The target is the NIF system FeS cluster assembly NifU C-terminal domain-containing protein from Halobacteria.

Target sequence: MEADTSTTSNRASEDVDALLEEVASFLRRNFPQIAMHGGNAAIQDLDPESGEVWIQLSGACGGCGISPMTTQAIQSRLPMEIDDITEVHIHTV

Starting minibinder sequence: SRARREKRRRVYRPFEEEVRESIRAGATVEVVRHLADTLVFMVSKISGEYRRKAEAVLRALESGEASPREAGERLLAIIREVLAAN

Here is the predicted structure of the unmutated complex.
């Protein structure tokens, strides 16, 4: 049985880390095609007070774009899945 | 709560615009299926009634009973019901 050591963490930092993991988990579960095609989804910033998150999506080959349908689906689904997230800002590179 | 209703409007209005623009542009079955699937996901957080309505659109599109345009208009109708209820 593995012990849980989360009780030793700073509360504010732990809250942000937990929310970041929720967002990252959502992207992995619901948008695996990003990583499958060699792209990346990087969470650039998260404001836990406003619930805003900034996500950068990149393609693998420098010219490979992320589909507009993908960016829109993230923007529409993520706030509906995670209560603490209110708005998603996506930047594709 | 009021904050939750406001969040729904902030999420659903841009999505409504996207669905409307997709229909105007002559969206394919593939595009409308993706939009329908996203709407099913979204309304499942609201109620089973809305979920079943959106799922019916998806089934009609997949079976060929509804054209992409017809399905897209049904998605818009659902989105507008959600916005009006809030």

All structures and binding outcomes here are computer predictions, not measurements.

## Candidate 1: Phe41 to Gln

Could changing Phe41 to Gln, in the binder's second helix, weaken the interaction with the target?

Prediction: Yes, it likely does. Phe41 rests against the target's Arg77 and Glu81, whereas the glutamine variant cannot be placed reliably. Even charged residues have carbon-rich stems, which a flat ring probably covers better than a polar amide. The starting design remains the template, the best design so far, on which each new substitution is made.

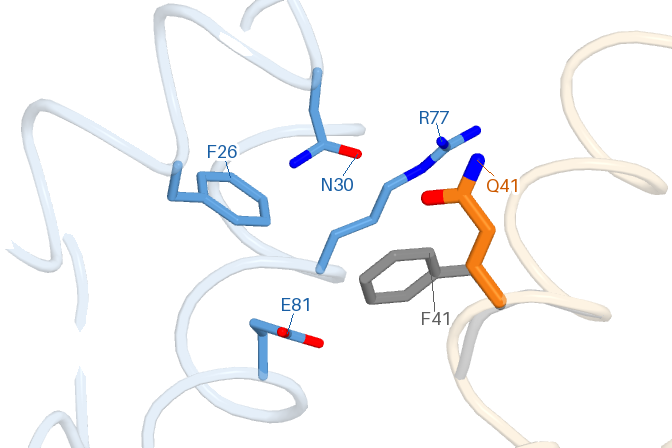
Phe41 to Gln is overlaid on the template's pose, with the old side chain gray, the new one orange, and target Phe26, Asn30, Arg77 and Glu81 blue. Dashes in these pictures mark polar contacts in a single prediction; the discussion ignores those that don't recur across predictions.

## Candidate 2: Glu18 to Phe

What consequence does Glu18 to Phe, in the binder's first helix, have for binding?

Prediction: Binding becomes much stronger. Glutamate meets only the target's Gln72, while phenylalanine also reaches Pro68 and Met69. Covering these nonpolar side chains and shielding them from water plausibly explains the gain. This candidate becomes the template.

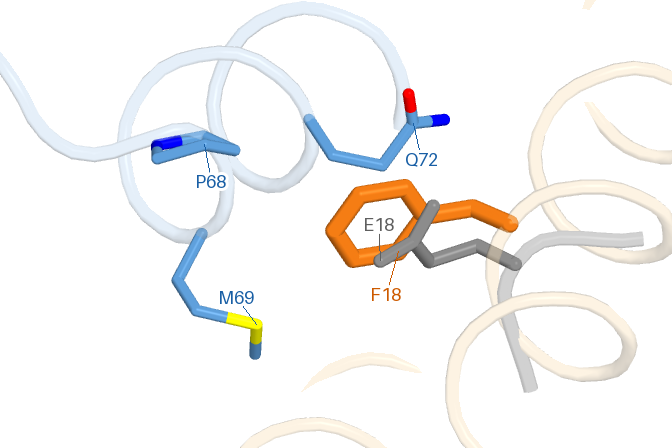
Glu18 to Phe is shown with target Pro68, Met69 and Gln72.

## Candidate 3: Gly72 to Leu

Is Gly72 to Leu, in the binder's fourth helix, a substitution I'd regret ordering?

Prediction: Probably; binding gets worse. Neither residue keeps in contact with the target, so the interface does not explain the loss. Leucine may crowd the binder's own fold. Gly72 stays.

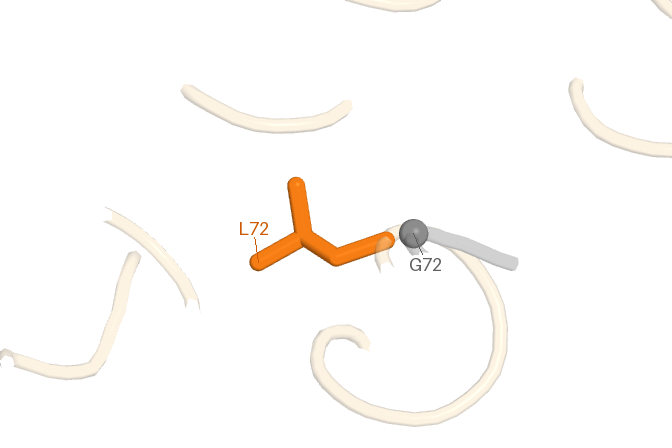
Gly72 to Leu is shown with no target residue near enough to draw.

## Candidate 4: Val11 to Phe

Is Val11 to Phe, in the binder's first helix, expected to strengthen or weaken binding?

Prediction: It weakens it greatly. Valine nestles against the target's Ser76, Pro79 and Met80, but with phenylalanine no dependable bound arrangement emerges. Both side chains are nonpolar, so the likely problem is a ring too large for the space.

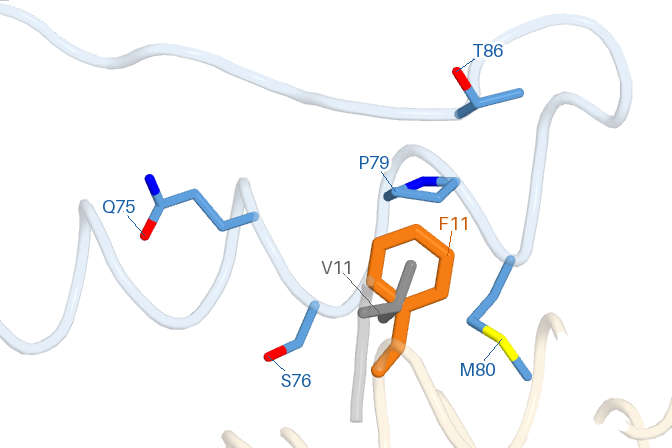
Val11 to Phe appears beside target Gln75, Ser76, Pro79, Met80 and Thr86.

## Candidate 5: Pro14 to Tyr

Could Pro14 to Tyr, also in the binder's first helix, weaken the interaction?

Prediction: Yes, likely by a lot. Proline only grazes the target's Gln72, yet tyrosine leaves the binder's placement uncertain. So slight a contact explains little; perhaps proline shapes the helix usefully, or tyrosine is too bulky here.

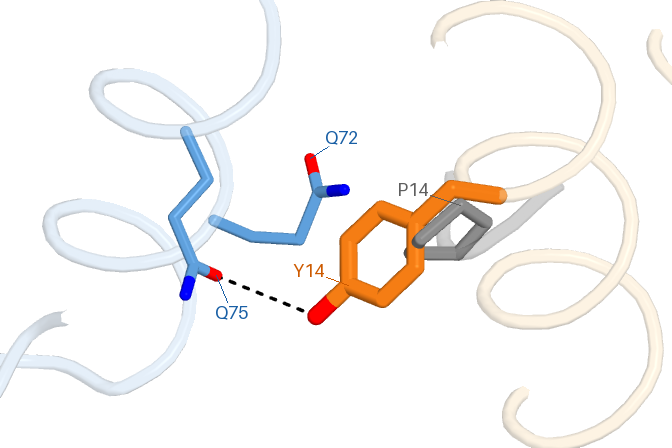
Pro14 to Tyr is shown near target Gln72 and Gln75.

## Candidate 6: Phe18 to Ser

What happens to binding when the binder's Phe18 changes to Ser?

Prediction: Binding becomes weaker. Where the ring covers the target's Pro68, Met69 and Gln72, serine merely brushes Gln72, and seems too short and polar for this patch. The salt bridge between binder Arg10 and target Glu87 also disappears. The template keeps Phe18.

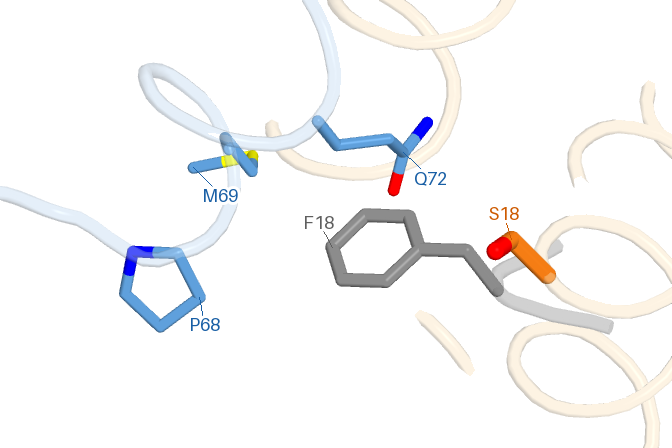
Phe18 to Ser is drawn with target Pro68, Met69 and Gln72.

## Candidate 7: Lys7 to Ala

Would I regret ordering Lys7 to Ala, in the binder's first helix?

Prediction: Probably; binding gets far worse. Lysine donates hydrogen bonds to the target's backbone at Pro79, Ile82, Asp83 and Ile85, and lies against Pro79 and Thr86. Here a target helix gives way to a loop, a setting where exposed carbonyl oxygens can gather around a positive charge. Alanine has neither the reach nor the charge, which probably explains why no convincing complex forms.

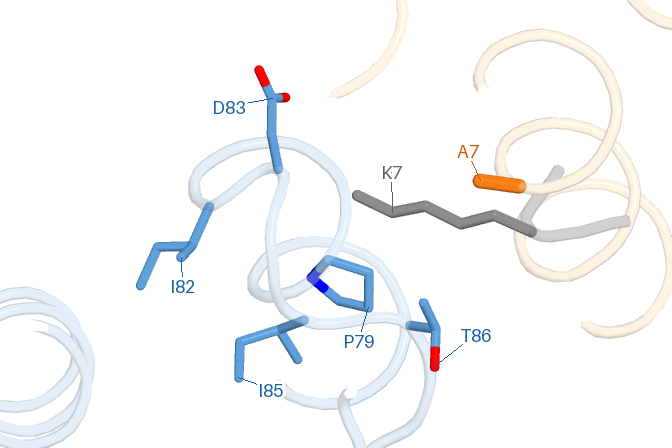
Lys7 to Ala is shown with target Pro79, Ile82, Asp83, Ile85 and Thr86.

## Candidate 8: Lys7 to Phe

Should changing the binder's Lys7 to Phe strengthen or weaken binding?

Prediction: It should weaken it sharply. This variant also lacks a reliable position on the target. Phenylalanine offers bulk, but its ring cannot replace lysine's hydrogen bonds to the target's backbone. Together with the alanine result, this suggests that the site depends on lysine's charged tip.

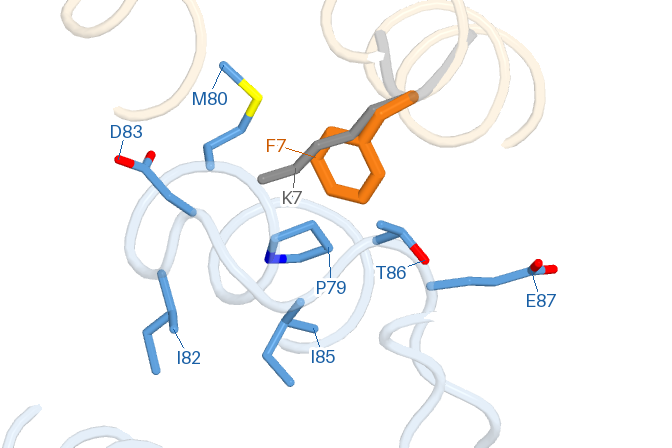
Lys7 to Phe is laid onto the template's pose near target residues including Pro79, Ile82, Asp83, Ile85 and Thr86.

## Candidate 9: Lys45 to Ile

Could Lys45 to Ile, in the loop after the binder's second helix, weaken the interaction?

Prediction: Yes, it likely weakens it greatly. Lysine leans on the target's Met80 and forms a salt bridge with Glu81. Short, branched isoleucine cannot supply that charge pairing, and how the variant would sit on the target is unclear.

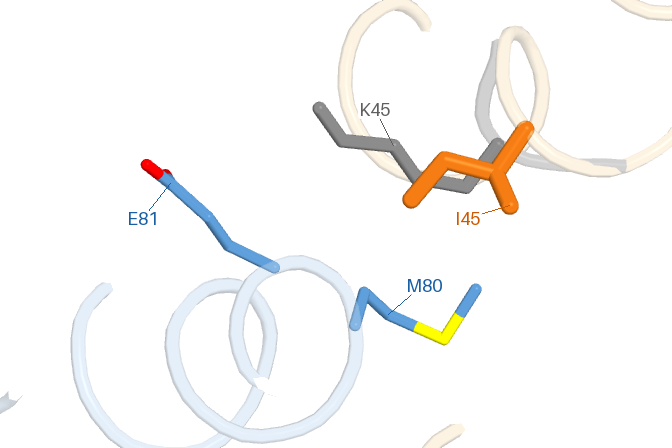
Lys45 to Ile appears with target Met80 and Glu81.

## Candidate 10: Lys45 to Met

What does changing the binder's Lys45 to Met do to binding?

Prediction: Binding becomes much weaker. Methionine is long and unbranched like lysine and could in principle still touch the target's Met80, yet it yields no trustworthy complex. With both uncharged replacements faring poorly, the missing attraction to target Glu81 is a likely cause. Lys45 stays.

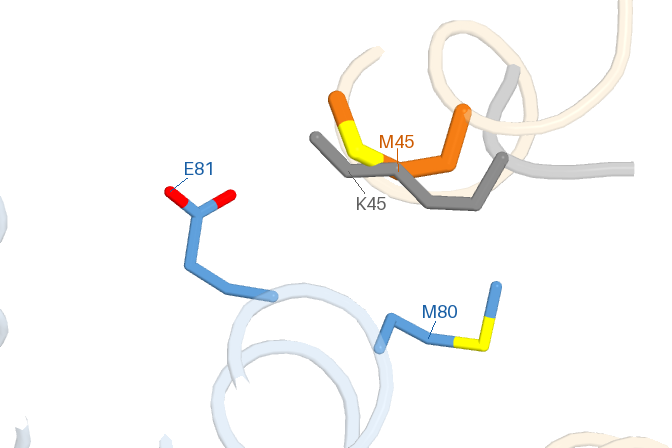
Lys45 to Met is shown beside target Met80 and Glu81.

## Candidate 11: Thr38 to Asp

Is Thr38 to Asp, in the binder's second helix, something I'd regret ordering?

Prediction: No, it improves binding. Threonine touches the target's Arg77 and hydrogen-bonds to it. Aspartate forms a salt bridge with that arginine and sits against target Ala73, while neighbouring binder Asp37 gains a backbone hydrogen bond to Arg77. Pairing opposite charges probably drives the improvement. The new template carries both Phe18 and Asp38.

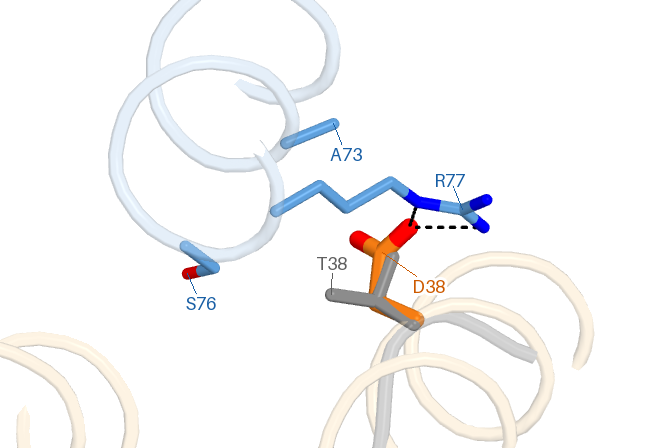
Thr38 to Asp is drawn with target Ala73, Ser76 and Arg77.

## Candidate 12: Asp38 to Lys

Is the binder's Asp38 to Lys variant expected to bind more strongly or more weakly?

Prediction: Far more weakly. Aspartate pairs with the target's Arg77, whereas lysine would bring a longer, positive side chain toward that positive residue. Repulsion, perhaps with crowding, could explain why the variant finds no clear fit.

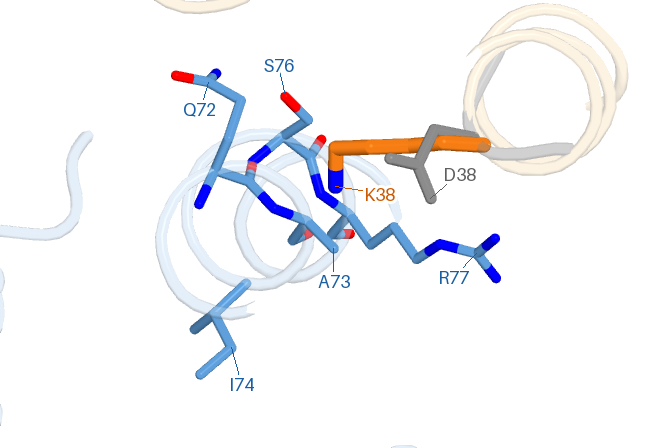
Asp38 to Lys is overlaid on the template's pose beside target Gln72, Ala73, Ile74, Ser76 and Arg77.

## Candidate 13: Met42 to Glu

Could Met42 to Glu, in the binder's second helix, weaken the interaction?

Prediction: Yes, likely by a wide margin. Methionine fits against the target's Ser76 and Met80, and the glutamate variant has no dependable docking position. Taking a charged group out of water is costly, and this partly nonpolar surface probably offers little in return.

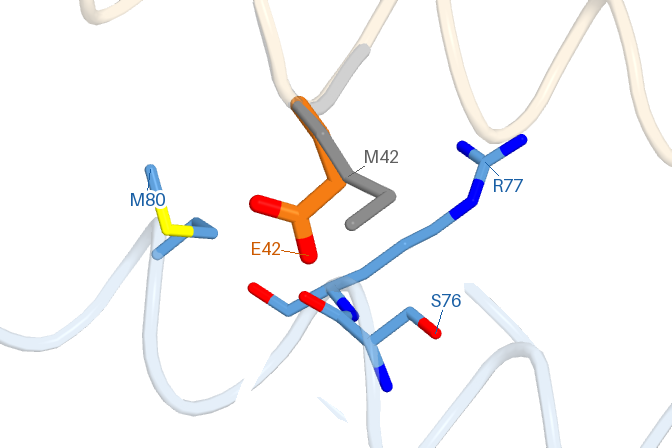
Met42 to Glu is laid onto the template's pose with target Ser76, Arg77 and Met80.

## Candidate 14: Phe41 to Pro

What consequence does changing the binder's Phe41 to Pro have for binding?

Prediction: Binding becomes much weaker. The broad surface that covers the target's Arg77 and Glu81 is gone, and the bound arrangement becomes uncertain. Proline also lacks the backbone hydrogen used in helical bonding, so it may distort the binder's second helix.

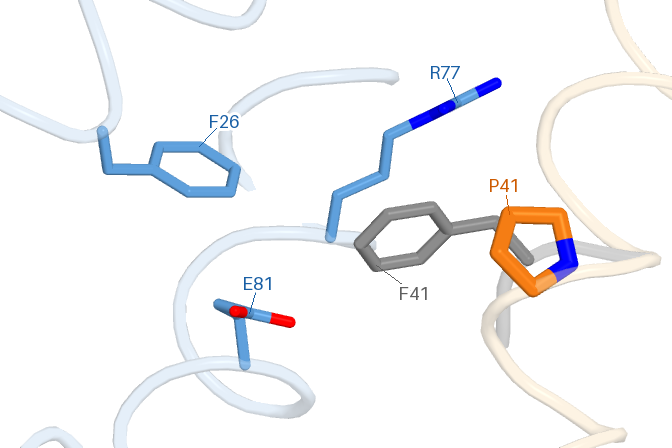
Phe41 to Pro is superimposed on the template's pose near target Phe26, Arg77 and Glu81.

## Candidate 15: Asp38 to Asn

Would I regret ordering the binder with Asp38 changed to Asn?

Prediction: Probably; binding gets worse. Asparagine still touches the target's Ala73 and hydrogen-bonds to Ser76 and Arg77, but the salt bridge is lost, as is binder Asp37's backbone hydrogen bond to Arg77. Because the two side chains have nearly the same shape, the comparison points to the value of the negative charge.

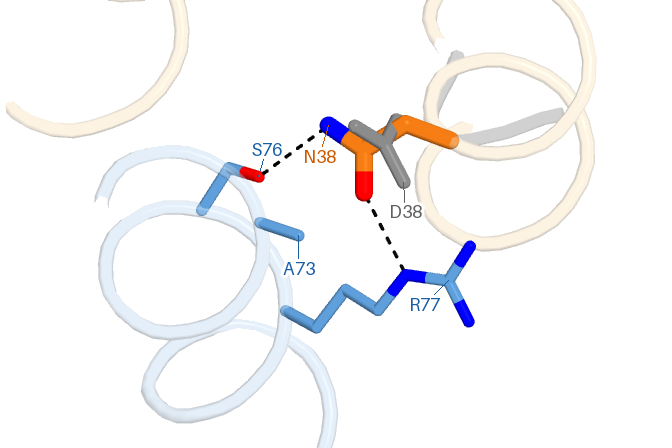
Asp38 to Asn appears with target Ala73, Ser76 and Arg77.

## Candidate 16: Phe41 to Trp

Should the binder's Phe41 to Trp substitution strengthen or weaken binding?

Prediction: It should weaken it greatly. Tryptophan keeps the contacts with target Arg77 and Glu81 and adds Phe26, while binder Asp37 loses its backbone hydrogen bond to Arg77. These changes do not clearly explain so large a drop, though the bigger ring may disturb the surrounding fit. Touching more of the target need not help.

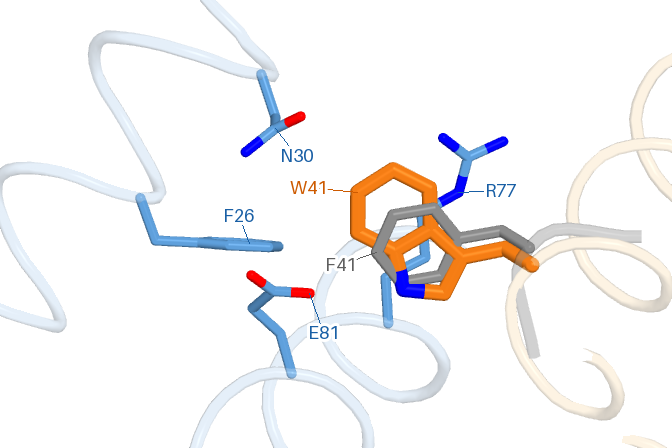
Phe41 to Trp is shown with target Phe26, Asn30, Arg77 and Glu81.

## Candidate 17: Phe18 to Met

Could changing the binder's Phe18 to Met weaken the interaction?

Prediction: Yes, likely a great deal. Methionine retains contact with the target's Gln72 but loses Pro68 and Met69. Being nonpolar is apparently not enough: of the residues tried here, only phenylalanine, with its broad, rigid ring, spans the patch.

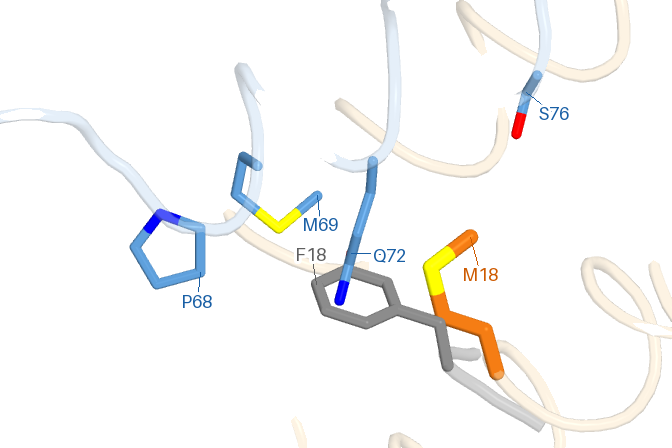
Phe18 to Met is drawn beside target Pro68, Met69, Gln72 and Ser76.

## Candidate 18: Ile46 to Asn

What does Ile46 to Asn, in the loop after the binder's second helix, do to binding?

Prediction: Binding becomes stronger. Either residue only skims the target's Met80, and the contact changes lie elsewhere. Binder Lys45 trades its Met80 contact and Glu81 salt bridge for a hydrogen bond to the backbone of target Glu81 and a salt bridge with target Asp83. Binder Phe41 now reaches target Phe26, while binder Asp37 loses its backbone hydrogen bond to target Arg77. Asparagine may help indirectly by letting the loop settle differently. It joins the template.

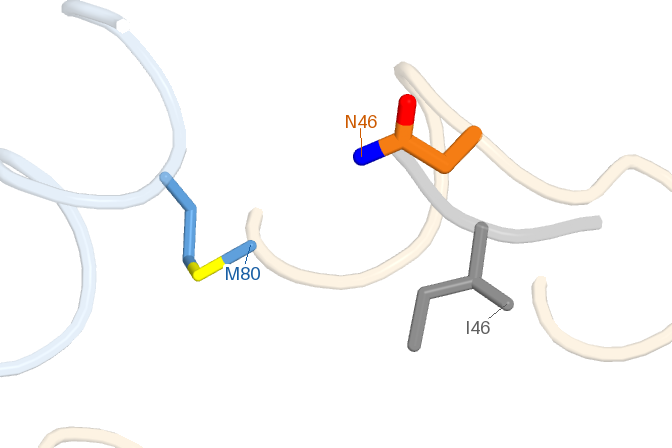
Ile46 to Asn is shown near target Met80.

## Candidate 19: Met42 to Val

Is the binder's Met42 to Val substitution one I'd regret ordering?

Prediction: Probably; binding gets much worse. Methionine extends to the target's Ser76 and Met80, whereas the valine variant cannot be positioned with confidence. Valine is nonpolar too, but is probably too short to fill the space, and its branching is less suited to a helix. Met42 stays.

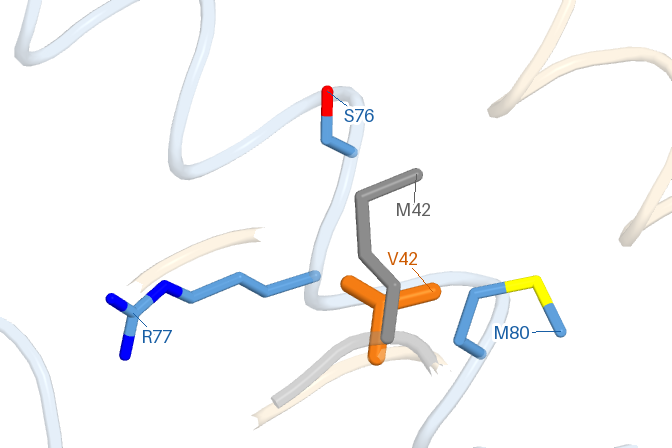
Met42 to Val is overlaid on the template's pose with target Ser76, Arg77 and Met80.

## What this target wants from a binder

The best design overall is candidate 18, which combines Glu18 to Phe, Thr38 to Asp and Ile46 to Asn. It is predicted to bind far better than the starting design, and its interface is modelled with confidence.

Final binder sequence: SRARREKRRRVYRPFEEFVRESIRAGATVEVVRHLADDLVFMVSKNSGEYRRKAEAVLRALESGEASPREAGERLLAIIREVLAAN

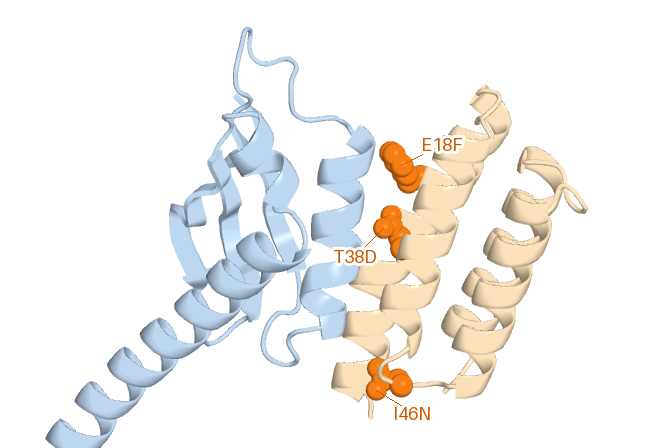
The final complex shows the target in pale blue and the binder in pale orange, with the substituted Phe18, Asp38 and Asn46 as orange spheres.

On the binder's first helix, the predictions favor lysine at position 7 to hydrogen-bond with the target's backbone, compact valine at 11 against target Ser76, Pro79 and Met80, and phenylalanine at 18 across target Pro68, Met69 and Gln72. On the second helix, they favor a negative charge at 38 opposite target Arg77, a phenylalanine-sized ring at 41 over target Phe26, Arg77 and Glu81, and long, nonpolar methionine at 42 against target Ser76 and Met80. In the following loop, they favor a positive charge at 45 near target Glu81 and Asp83, and asparagine over isoleucine at 46.

Other binder residues complete the modelled interface but are untested: Arg10 pairs with target Glu87, Tyr12 touches target Met80, and Val31, His34 and Leu35 gather against target Met69.

The predictions argue against removing the charges at binder positions 7, 38 and 45, enlarging 11 or 41, giving up the rings at 18 and 41, or putting a short or charged side chain at 42. They also disfavor the bulky replacements tried at binder Pro14 and Gly72, even though those residues have little or no contact with the target.